# Mutations in a minibinder against an Activator of Hsp90 ATPase homolog 1-like protein

The target is the Activator of Hsp90 ATPase homolog 1-like protein from Kytococcus sedentarius.

Target sequence: MVRMDAVQHADAVTRRVESLAAGHVVALSRVLPGRPRTVWPVLTEVLTERVRQLVAEQVEEPASWRGRWEEGRRTGWVAIDLGLDGGQTVLTVQHAVPDDEAWQELGPAGVGLRWDAVLRELGERLEADGGTAAAGQDEDFLAAVTELWVVAHVQAGAPAARAGAAADRAARGAGPA

Starting binder sequence: RAILDMLDESELTPNERFYVMLYEYAKEQLDELDNDPDPDNPEKKEARRRELRVGIPQLEKILERQAEELEERRRRRRR

The two are predicted to dock like this:
């Protein structure tokens, strides 16, 4: 079985942005090998190691995680869901943020790039050889997911120049946690 | 409140539960703003209140559609 490269991990994710008057929803989804019961403990490890901003509120193992994202004075809401599909897991992340200065500056890539890193590491850990996910993101991966967030942002109605500038700013801030 | 009574969380899909969560969050945030007598920035407080007053009805329409879809699922189960 051939290991996926960084661009394949980026392309495995479907990205969506929905904007409401009260805020924006950033959504990511991908298929992962194994059943939810197999995926859940690996997901929990990655979240604990990589995303200290998460505060759990309702957890229904192995299917559902609900909680908050706390970063400074900015609060967001996160839902993570694992569904069984043909012996595999469909994992969905939905992350709601306010329409604030950080959104205007960074767009969906502001939180989206962090989730891309989480989902890549999760996918790498679940590959057949059980390899440990590399820390952070490499240049090819970051370039790929940055462009994919530009596309999702434009599809949600943003002017292309603004979407590009926002994603570039988010990518410059992306780095080792 | 009437919309939430129509939506039994045990019968909701994950996506439906997410929007219920957002609605409850929006309502709580508006209540917190209304109970903040000495805000750091009154203009930002009022701007956020206006956003919530538009956003909460948007979420209510989403939840109303979810209630109709839930009732349709219930009817299919009953024959």
């Amino acid at each position: 079985m051939v290991r996926m490269d960084a661009v394949q991990h980026a392309d495995a994710v479907t990205r969506r942005v929905e904007s409401l008057a009260a805020g924006h929803v950033v959504a990511l989804s991908r298929v992962l090998p194994g059943r939810p019961r197999t995926v859940w403990p690996v997901l929990t490890e990655v979240l604990t190691e990589r995303v200290r901003q998460l505060v759990a509120e309702q957890v229904e193992e192995p299917a559902s995680w609900r909680g908050r994202w706390e970063e400074g004075r900015r609060t967001g809401w996160v839902a993570i869901d694992l569904g069984l599909d043909g012996g595999q897991t469909v994992l969905t992340v939905q992350h709601a943020v306010p329409d604030d200065e950080a959104w205007q500056e960074l767009g969906p890539a502001g939180v989206g790039l962090r989730w891309d890193a989480v989902l890549r590491e999760l996918g790498e850990r679940l590959e057949a050889d059980g390899g440990t996910a590399a820390a952070g993101q490499d240049e090819d991966f970051l370039a790929a997911v940055t462009e994919l967030w530009v596309v999702a942002h434009v599809q949600a109605g943003a002017p292309a120049a603004r979407a590009g500038a926002a994603a570039d700013r988010a990518a410059r801030g992306a780095g080792p946690a | 409140r009437a919309i939430l009574d129509m939506l039994d969380e045990s019968e909701l899909t994950p996506n439906e539960r997410f929007y219920v969560m957002l609605y409850e969050y929006a309502k709580e945030q508006l209540d917190e703003l209304d109970n903040d007598p000495d805000p750091d920035n009154p203009e930002k407080k009022e701007a956020r209140r206006r956003e919530l007053r538009v956003g909460i009805p948007q979420l209510e329409k989403i939840l109303e559609r979810q209630a109709e879809e839930l009732e349709e699922r219930r009817r299919r189960r009953r024959r």

All structures and binding effects here are computed, and only experiments could confirm them.

## F18→L + L22→F + L52→W

The variant F18→L + L22→F + L52→W is predicted to diminish binding sharply relative to the parent sequence, the best design so far. In the parent, binder F18 rests against target V25, A79 and Q94, binder L22 meets target A96, and binder L52 grazes target A22. Removing one ring and adding bulk elsewhere may spoil the fit, but no reliable pose emerges to show how.

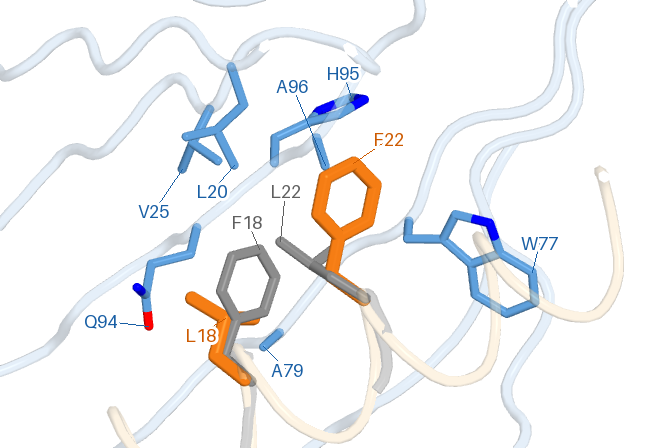
F18→L and L22→F are overlaid on the parent's pose near target V25, A79 and A96, with old side chains gray, new ones orange and target residues blue. The close-ups each come from a single predicted structure, whose polar contacts are dashed; a bond that most other predictions lack is treated as absent in the text.

## P14→G + Y25→F

With P14→G + Y25→F, the modelled interaction gets much weaker. The parent's P14 contacts target D81 and hydrogen-bonds through its backbone to target R66, while its Y25 lies against target W77. Glycine loosens the backbone and phenylalanine lacks tyrosine's hydroxyl, but the placement is too uncertain to implicate either.

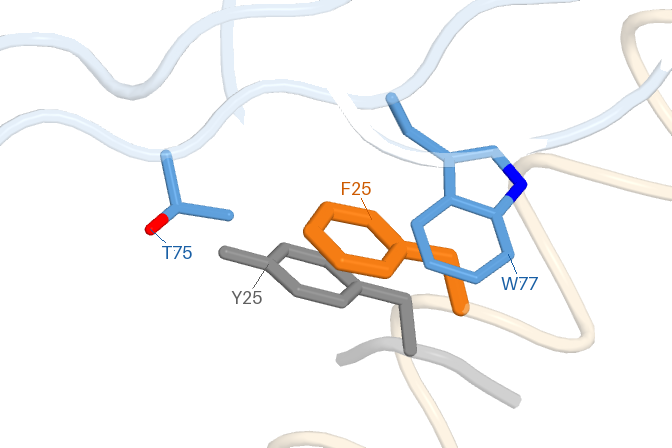
Binder Y25→F is shown with target T75 and W77.

## R17→W + G55→V

The variant R17→W + G55→V is far inferior by the score. Binder R17 sits near the similarly charged target R66, and binder G55, on helix 3, skims target A21 and A22. Any relief of repulsion may be outweighed by crowding from the larger side chains, although no dependable pose is available to check this.

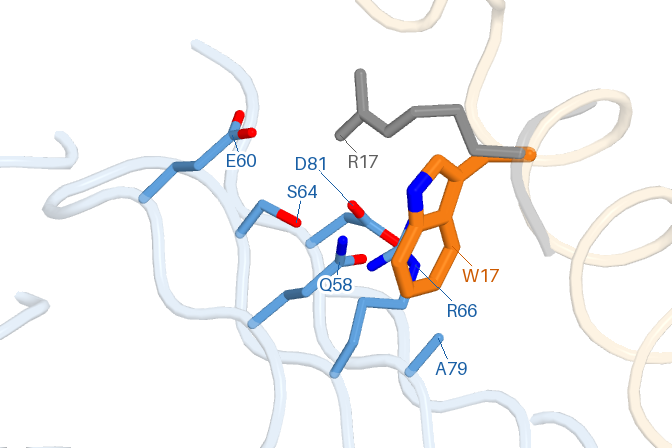
R17→W is overlaid on the parent's pose near target E60, S64 and R66.

## M21→L + R48→D + Q58→L

Together, M21→L + R48→D + Q58→L are predicted to diminish binding greatly, leaving the binder without a convincing placement. Binder M21 normally leans on target R66 and W77, while binder R48 and Q58 hydrogen-bond to the backbone of target A22 and A21, respectively. Neither aspartate nor leucine offers a side-chain donor, so losing these loop anchors may contribute.

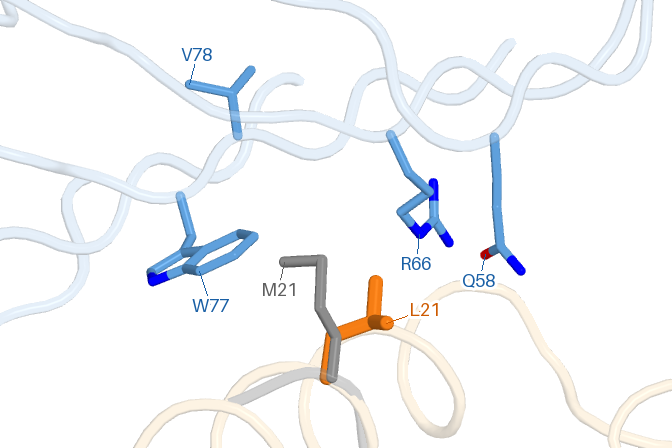
M21→L is overlaid on the parent's pose near target R66 and W77.

## L22→Q + E51→S

The modelled interaction becomes far weaker with L22→Q + E51→S, and the binding mode is unresolved. Serine removes a negative charge near target D99, which seems harmless. Glutamine, however, puts a polar amide where leucine met the nonpolar target A96. That is a plausible cost, though the pair does not isolate it.

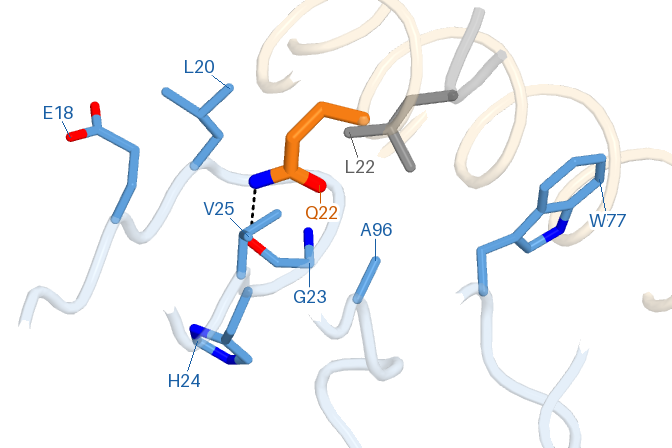
Binder L22→Q is shown with target L20, V25 and A96.

## F18→D + V54→R

By the score, F18→D + V54→R is greatly inferior and has no trustworthy pose. Binder F18 covers target V25, A79 and Q94, and binder V54 touches target A21. Both mutations put charge into largely nonpolar contacts, where shedding water would probably be costly.

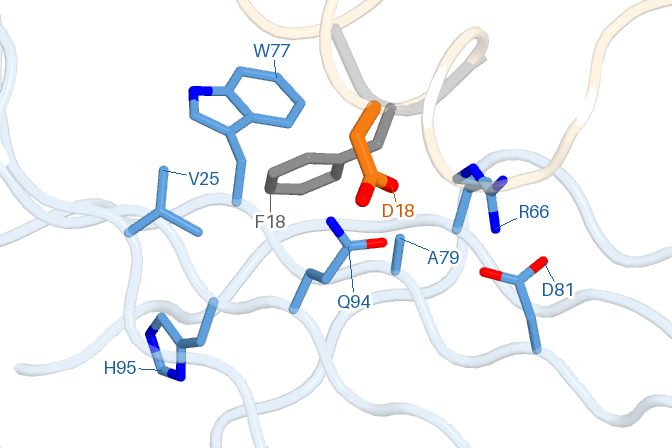
F18→D is overlaid on the parent's pose near target V25, A79 and Q94.

## P14→G + Y25→Q + Q58→N

The variant P14→G + Y25→Q + Q58→N is predicted to diminish binding, and it docks differently. Binder G14 makes its backbone hydrogen bond to target E57 instead of R66, and binder N58 bonds to the backbone of target S19 instead of A21. Binder Q25 finds no lasting partner, suggesting that an amide poorly replaces the ring against target W77. The parent sequence is still the starting design.

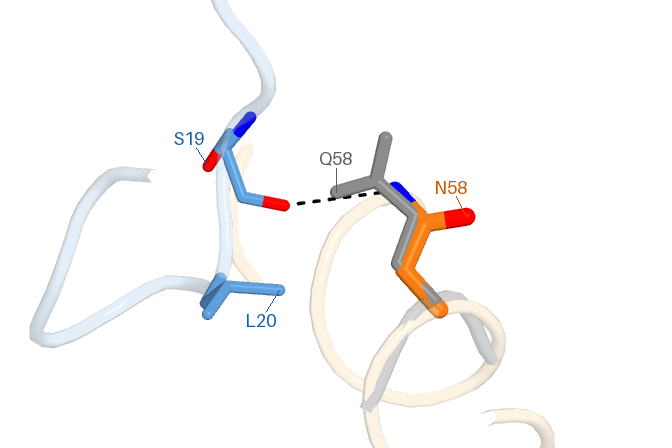
Q58→N is shown near target S19 and L20, with the old binder overlaid on the new pose.

## M21→E + R77→A

With M21→E + R77→A, the modelled interaction gets stronger. Binder E21 keeps methionine's contacts with target R66 and W77 and adds a salt bridge to R66. Nearby, binder F18 reaches target W77, while binder Y25 gains contact with target R68 and a hydrogen bond to target T75. Binder position 77 has no persistent target contact before or after, so glutamate is the likelier cause. This variant becomes the parent sequence.

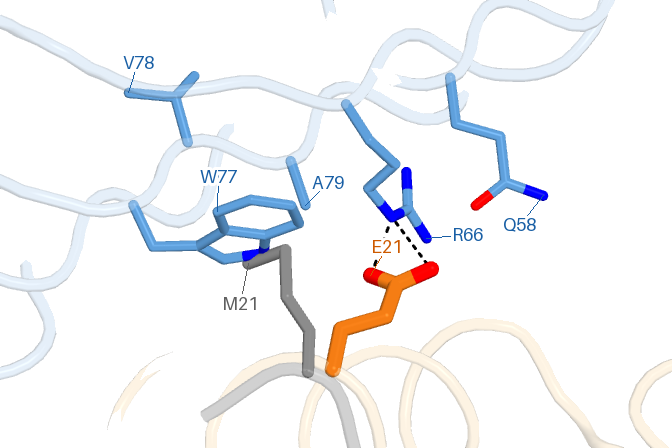
Binder M21→E is shown with target R66, W77 and A79.

## L22→Y

The single mutation L22→Y is predicted to boost binding. In the current parent, binder L22 only brushes target L20, V25 and A96. Tyrosine settles against V25 and A96 and hydrogen-bonds to the backbone of target G23, while binder I62 gains contact with target L20. The ring apparently fills space that leucine leaves open, with its hydroxyl suited to the polar edge. Y22 is carried forward.

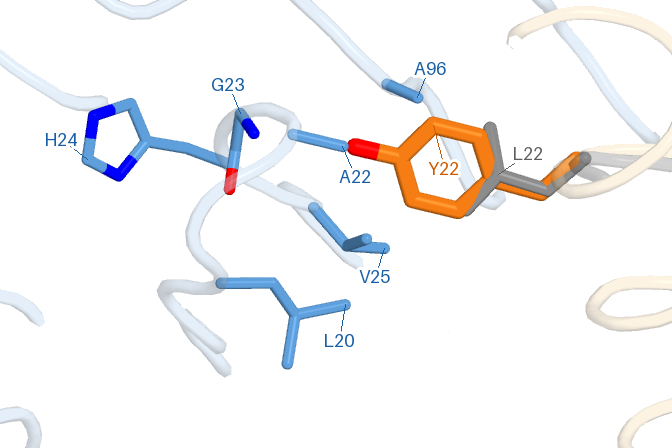
Binder L22→Y is shown with target G23, V25 and A96.

## E21→L

The mutation E21→L is far inferior by the score. Leucine still touches target R66 and W77 but cannot form the salt bridge. Binder Y25 also loses its hydrogen bonds to target T75 and the G76 backbone, and binder K44 loses its salt bridge to target E101. Glutamate's charge thus seems to help seat the wider interface.

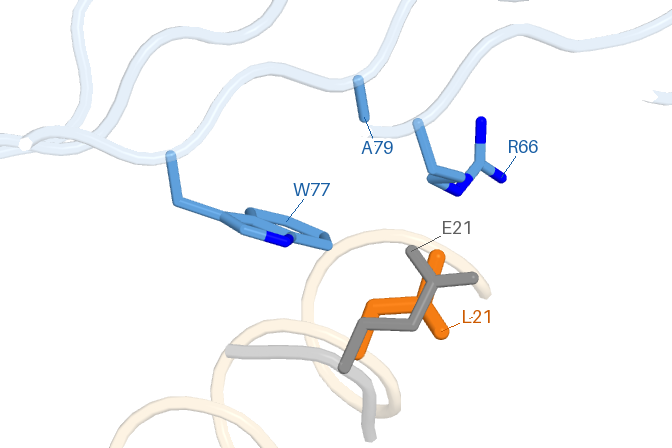
Binder E21→L is shown with target R66, W77 and A79.

## D38→S + E51→A

The pair D38→S + E51→A leaves predicted binding about the same. Binder loop position 38 makes no regular target contact in either form. Alanine at 51 removes the charge near target D99 and lightly touches target A21 and A22, suggesting that this repulsion costs little. Neither mutation is kept.

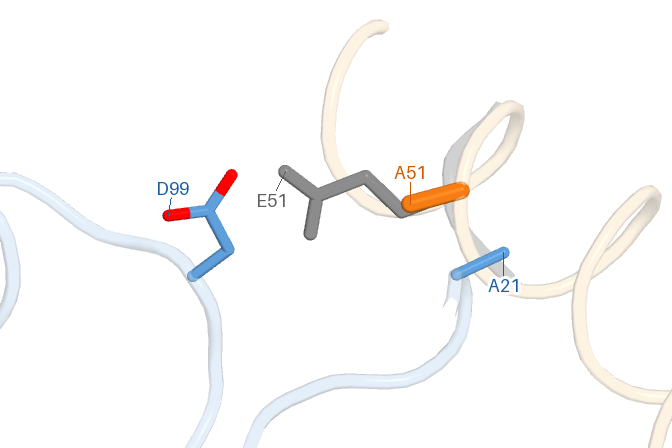
Binder E51→A is shown with target A21 and D99.

## N15→E + E21→R + D36→E

The modelled interaction weakens drastically with N15→E + E21→R + D36→E, and no credible pose remains. Arginine at 21 would face target R66 with a like charge, replacing attraction with repulsion. The loss of binder N15, which hydrogen-bonds to target Q94, may also matter. Binder D36 has no stable target partner to lose.

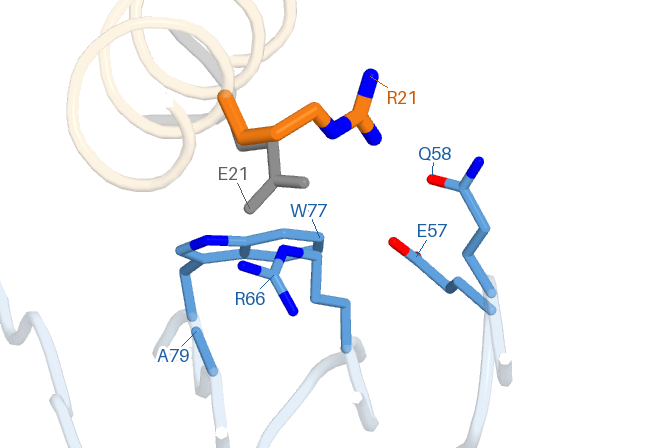
Binder E21→R is shown with target R66 and W77.

## P14→H + R48→Y

The variant P14→H + R48→Y is predicted to diminish binding. Histidine preserves proline's contact with target D81. Tyrosine preserves arginine's contact with target P98 but loses its hydrogen bond to the target A22 backbone. Binder E51 gains contacts with target A22 and D99, including a hydrogen bond to the D99 backbone, but these apparently fail to compensate.

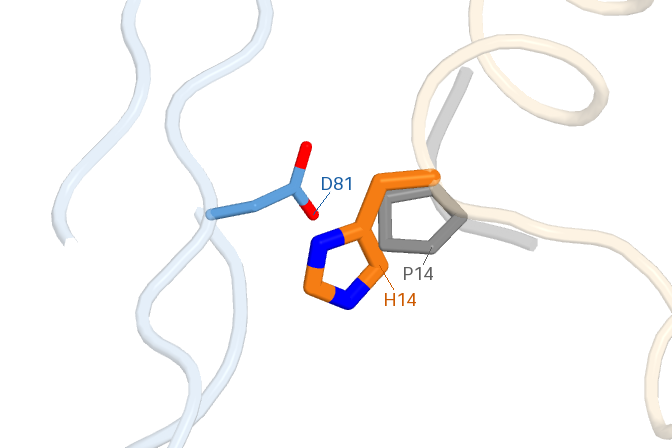
Binder P14→H is shown with target D81.

## L52→Q

By the score, L52→Q is inferior. Both side chains merely skim target A22, yet binder R48 loses its hydrogen bond to that residue's backbone. The effect therefore looks indirect: leucine may help position R48, one helical turn away.

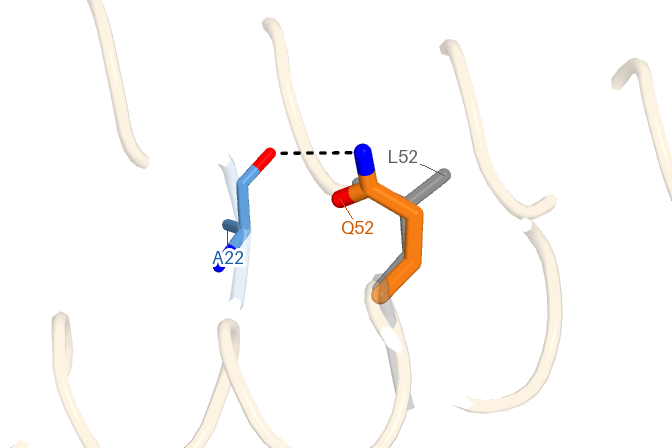
Binder L52→Q is shown with target A22.

## F18→M

With F18→M alone, the modelled interaction gets much weaker and the binder cannot be placed reliably. The parent's F18 spans target V25, W77, A79 and Q94. Methionine is also hydrophobic, so this strand surface probably needs the ring's broad, rigid shape. That reading fits the earlier variants carrying leucine or aspartate here.

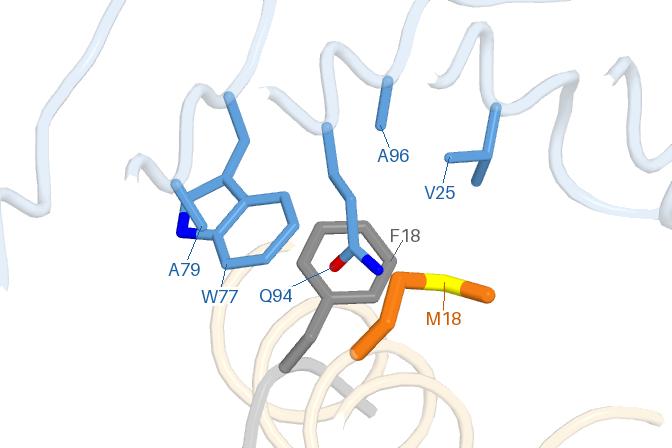
Binder F18→M is shown with target V25, W77, A79 and Q94.

## D40→E

The mutation D40→E is roughly equivalent by the score. Either acid at this binder loop position contacts target R73 and forms a salt bridge with it, so side-chain length seems to matter little. Binder Y22 gains contact with target A22 without clear benefit, and the parent retains D40.

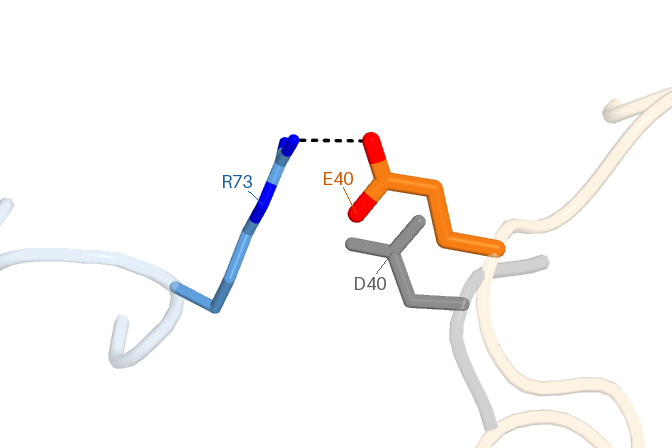
Binder D40→E is shown with target R73.

## Y19→M + E21→I + Q58→L

The variant Y19→M + E21→I + Q58→L is predicted to diminish binding severely. In the parent, binder Y19 hydrogen-bonds to target E18, binder E21 pairs with target R66, and binder Q58 touches target L20 while bonding to the target A21 backbone. Nonpolar replacements cannot reproduce these polar links, but with the pose undetermined, their separate costs are unknown.

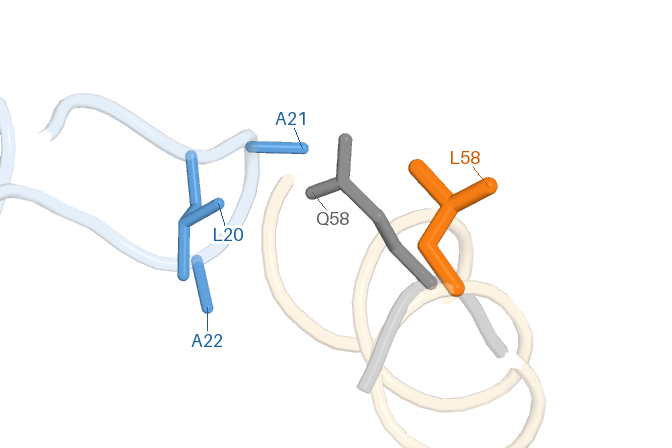
Q58→L is overlaid on the parent's pose near target L20, A21 and A22.

## P14→G + N15→P + Y25→F

With P14→G + N15→P + Y25→F, the modelled interaction gets stronger. Binder G14 trades contact with target D81 for a backbone hydrogen bond to target R66. Binder P15 now rests against target D81 and T92 and bonds through its backbone to Q94, asparagine's former partner. Binder F25 gives up tyrosine's hydrogen bonds but lies against target R68, T75, G76 and W77. Binder Y19 and Y22 gain contact with target E18 and A22, respectively.

P14→G + Y25→F fared far worse in the starting design, so context matters. Proline at 15 may restore rigidity at the start of helix 2, but the parent has also changed, and no variant separates these effects. All three mutations are kept.

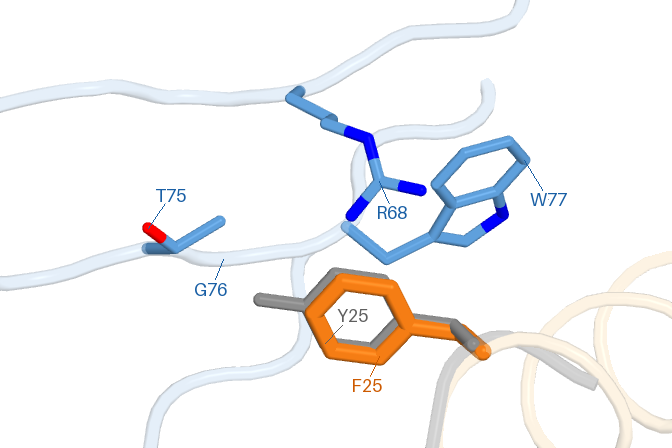
Binder Y25→F is shown with target R68, T75, G76 and W77.

## The resulting design

The best design carries P14→G + N15→P + M21→E + L22→Y + Y25→F + R77→A. It is far superior to the starting design by the score, and its interface is predicted with confidence.

Final binder sequence: RAILDMLDESELTGPERFYVEYYEFAKEQLDELDNDPDPDNPEKKEARRRELRVGIPQLEKILERQAEELEERRRRARR

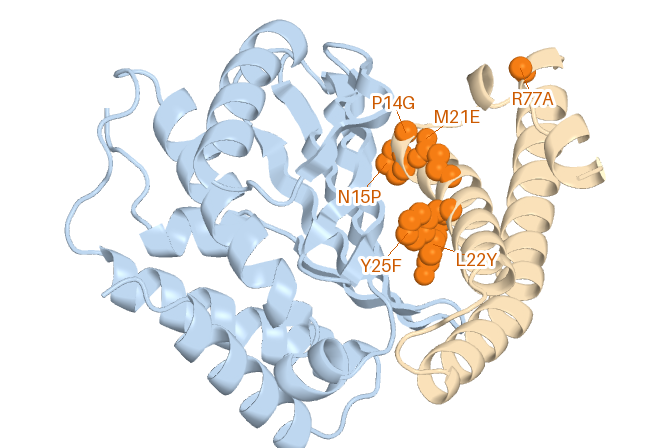
The final complex shows the target in pale blue, the binder in pale orange and side chains that differ from the start as orange spheres.

## What the predictions favor for this target

The predictions favor a binder whose helix 2 lays aromatic rings across the target's strands. These are phenylalanine at 18 over target V25, W77, A79 and Q94, tyrosine at 22 reaching target V25, A96 and the G23 backbone, and a ring at 25 against target W77. Glutamate at binder position 21 complements target R66, and G14 with P15 suits the start of the helix in this background.

Around that core, the favored design retains hydrogen-bond donors: binder Y19 for target E18, and binder R48 and Q58 for the backbone of the target's A21–A22 loop, with binder L52 apparently supporting R48. Binder E28 forms a salt bridge with target R68, and either acid at binder position 40 serves target R73.

The predictions argue against nonaromatic residues at binder position 18, nonpolar or positive replacements for E21, and glutamine at 52. More tentatively, they disfavor charges in nonpolar contacts and the loss of the donors that hold the target loop.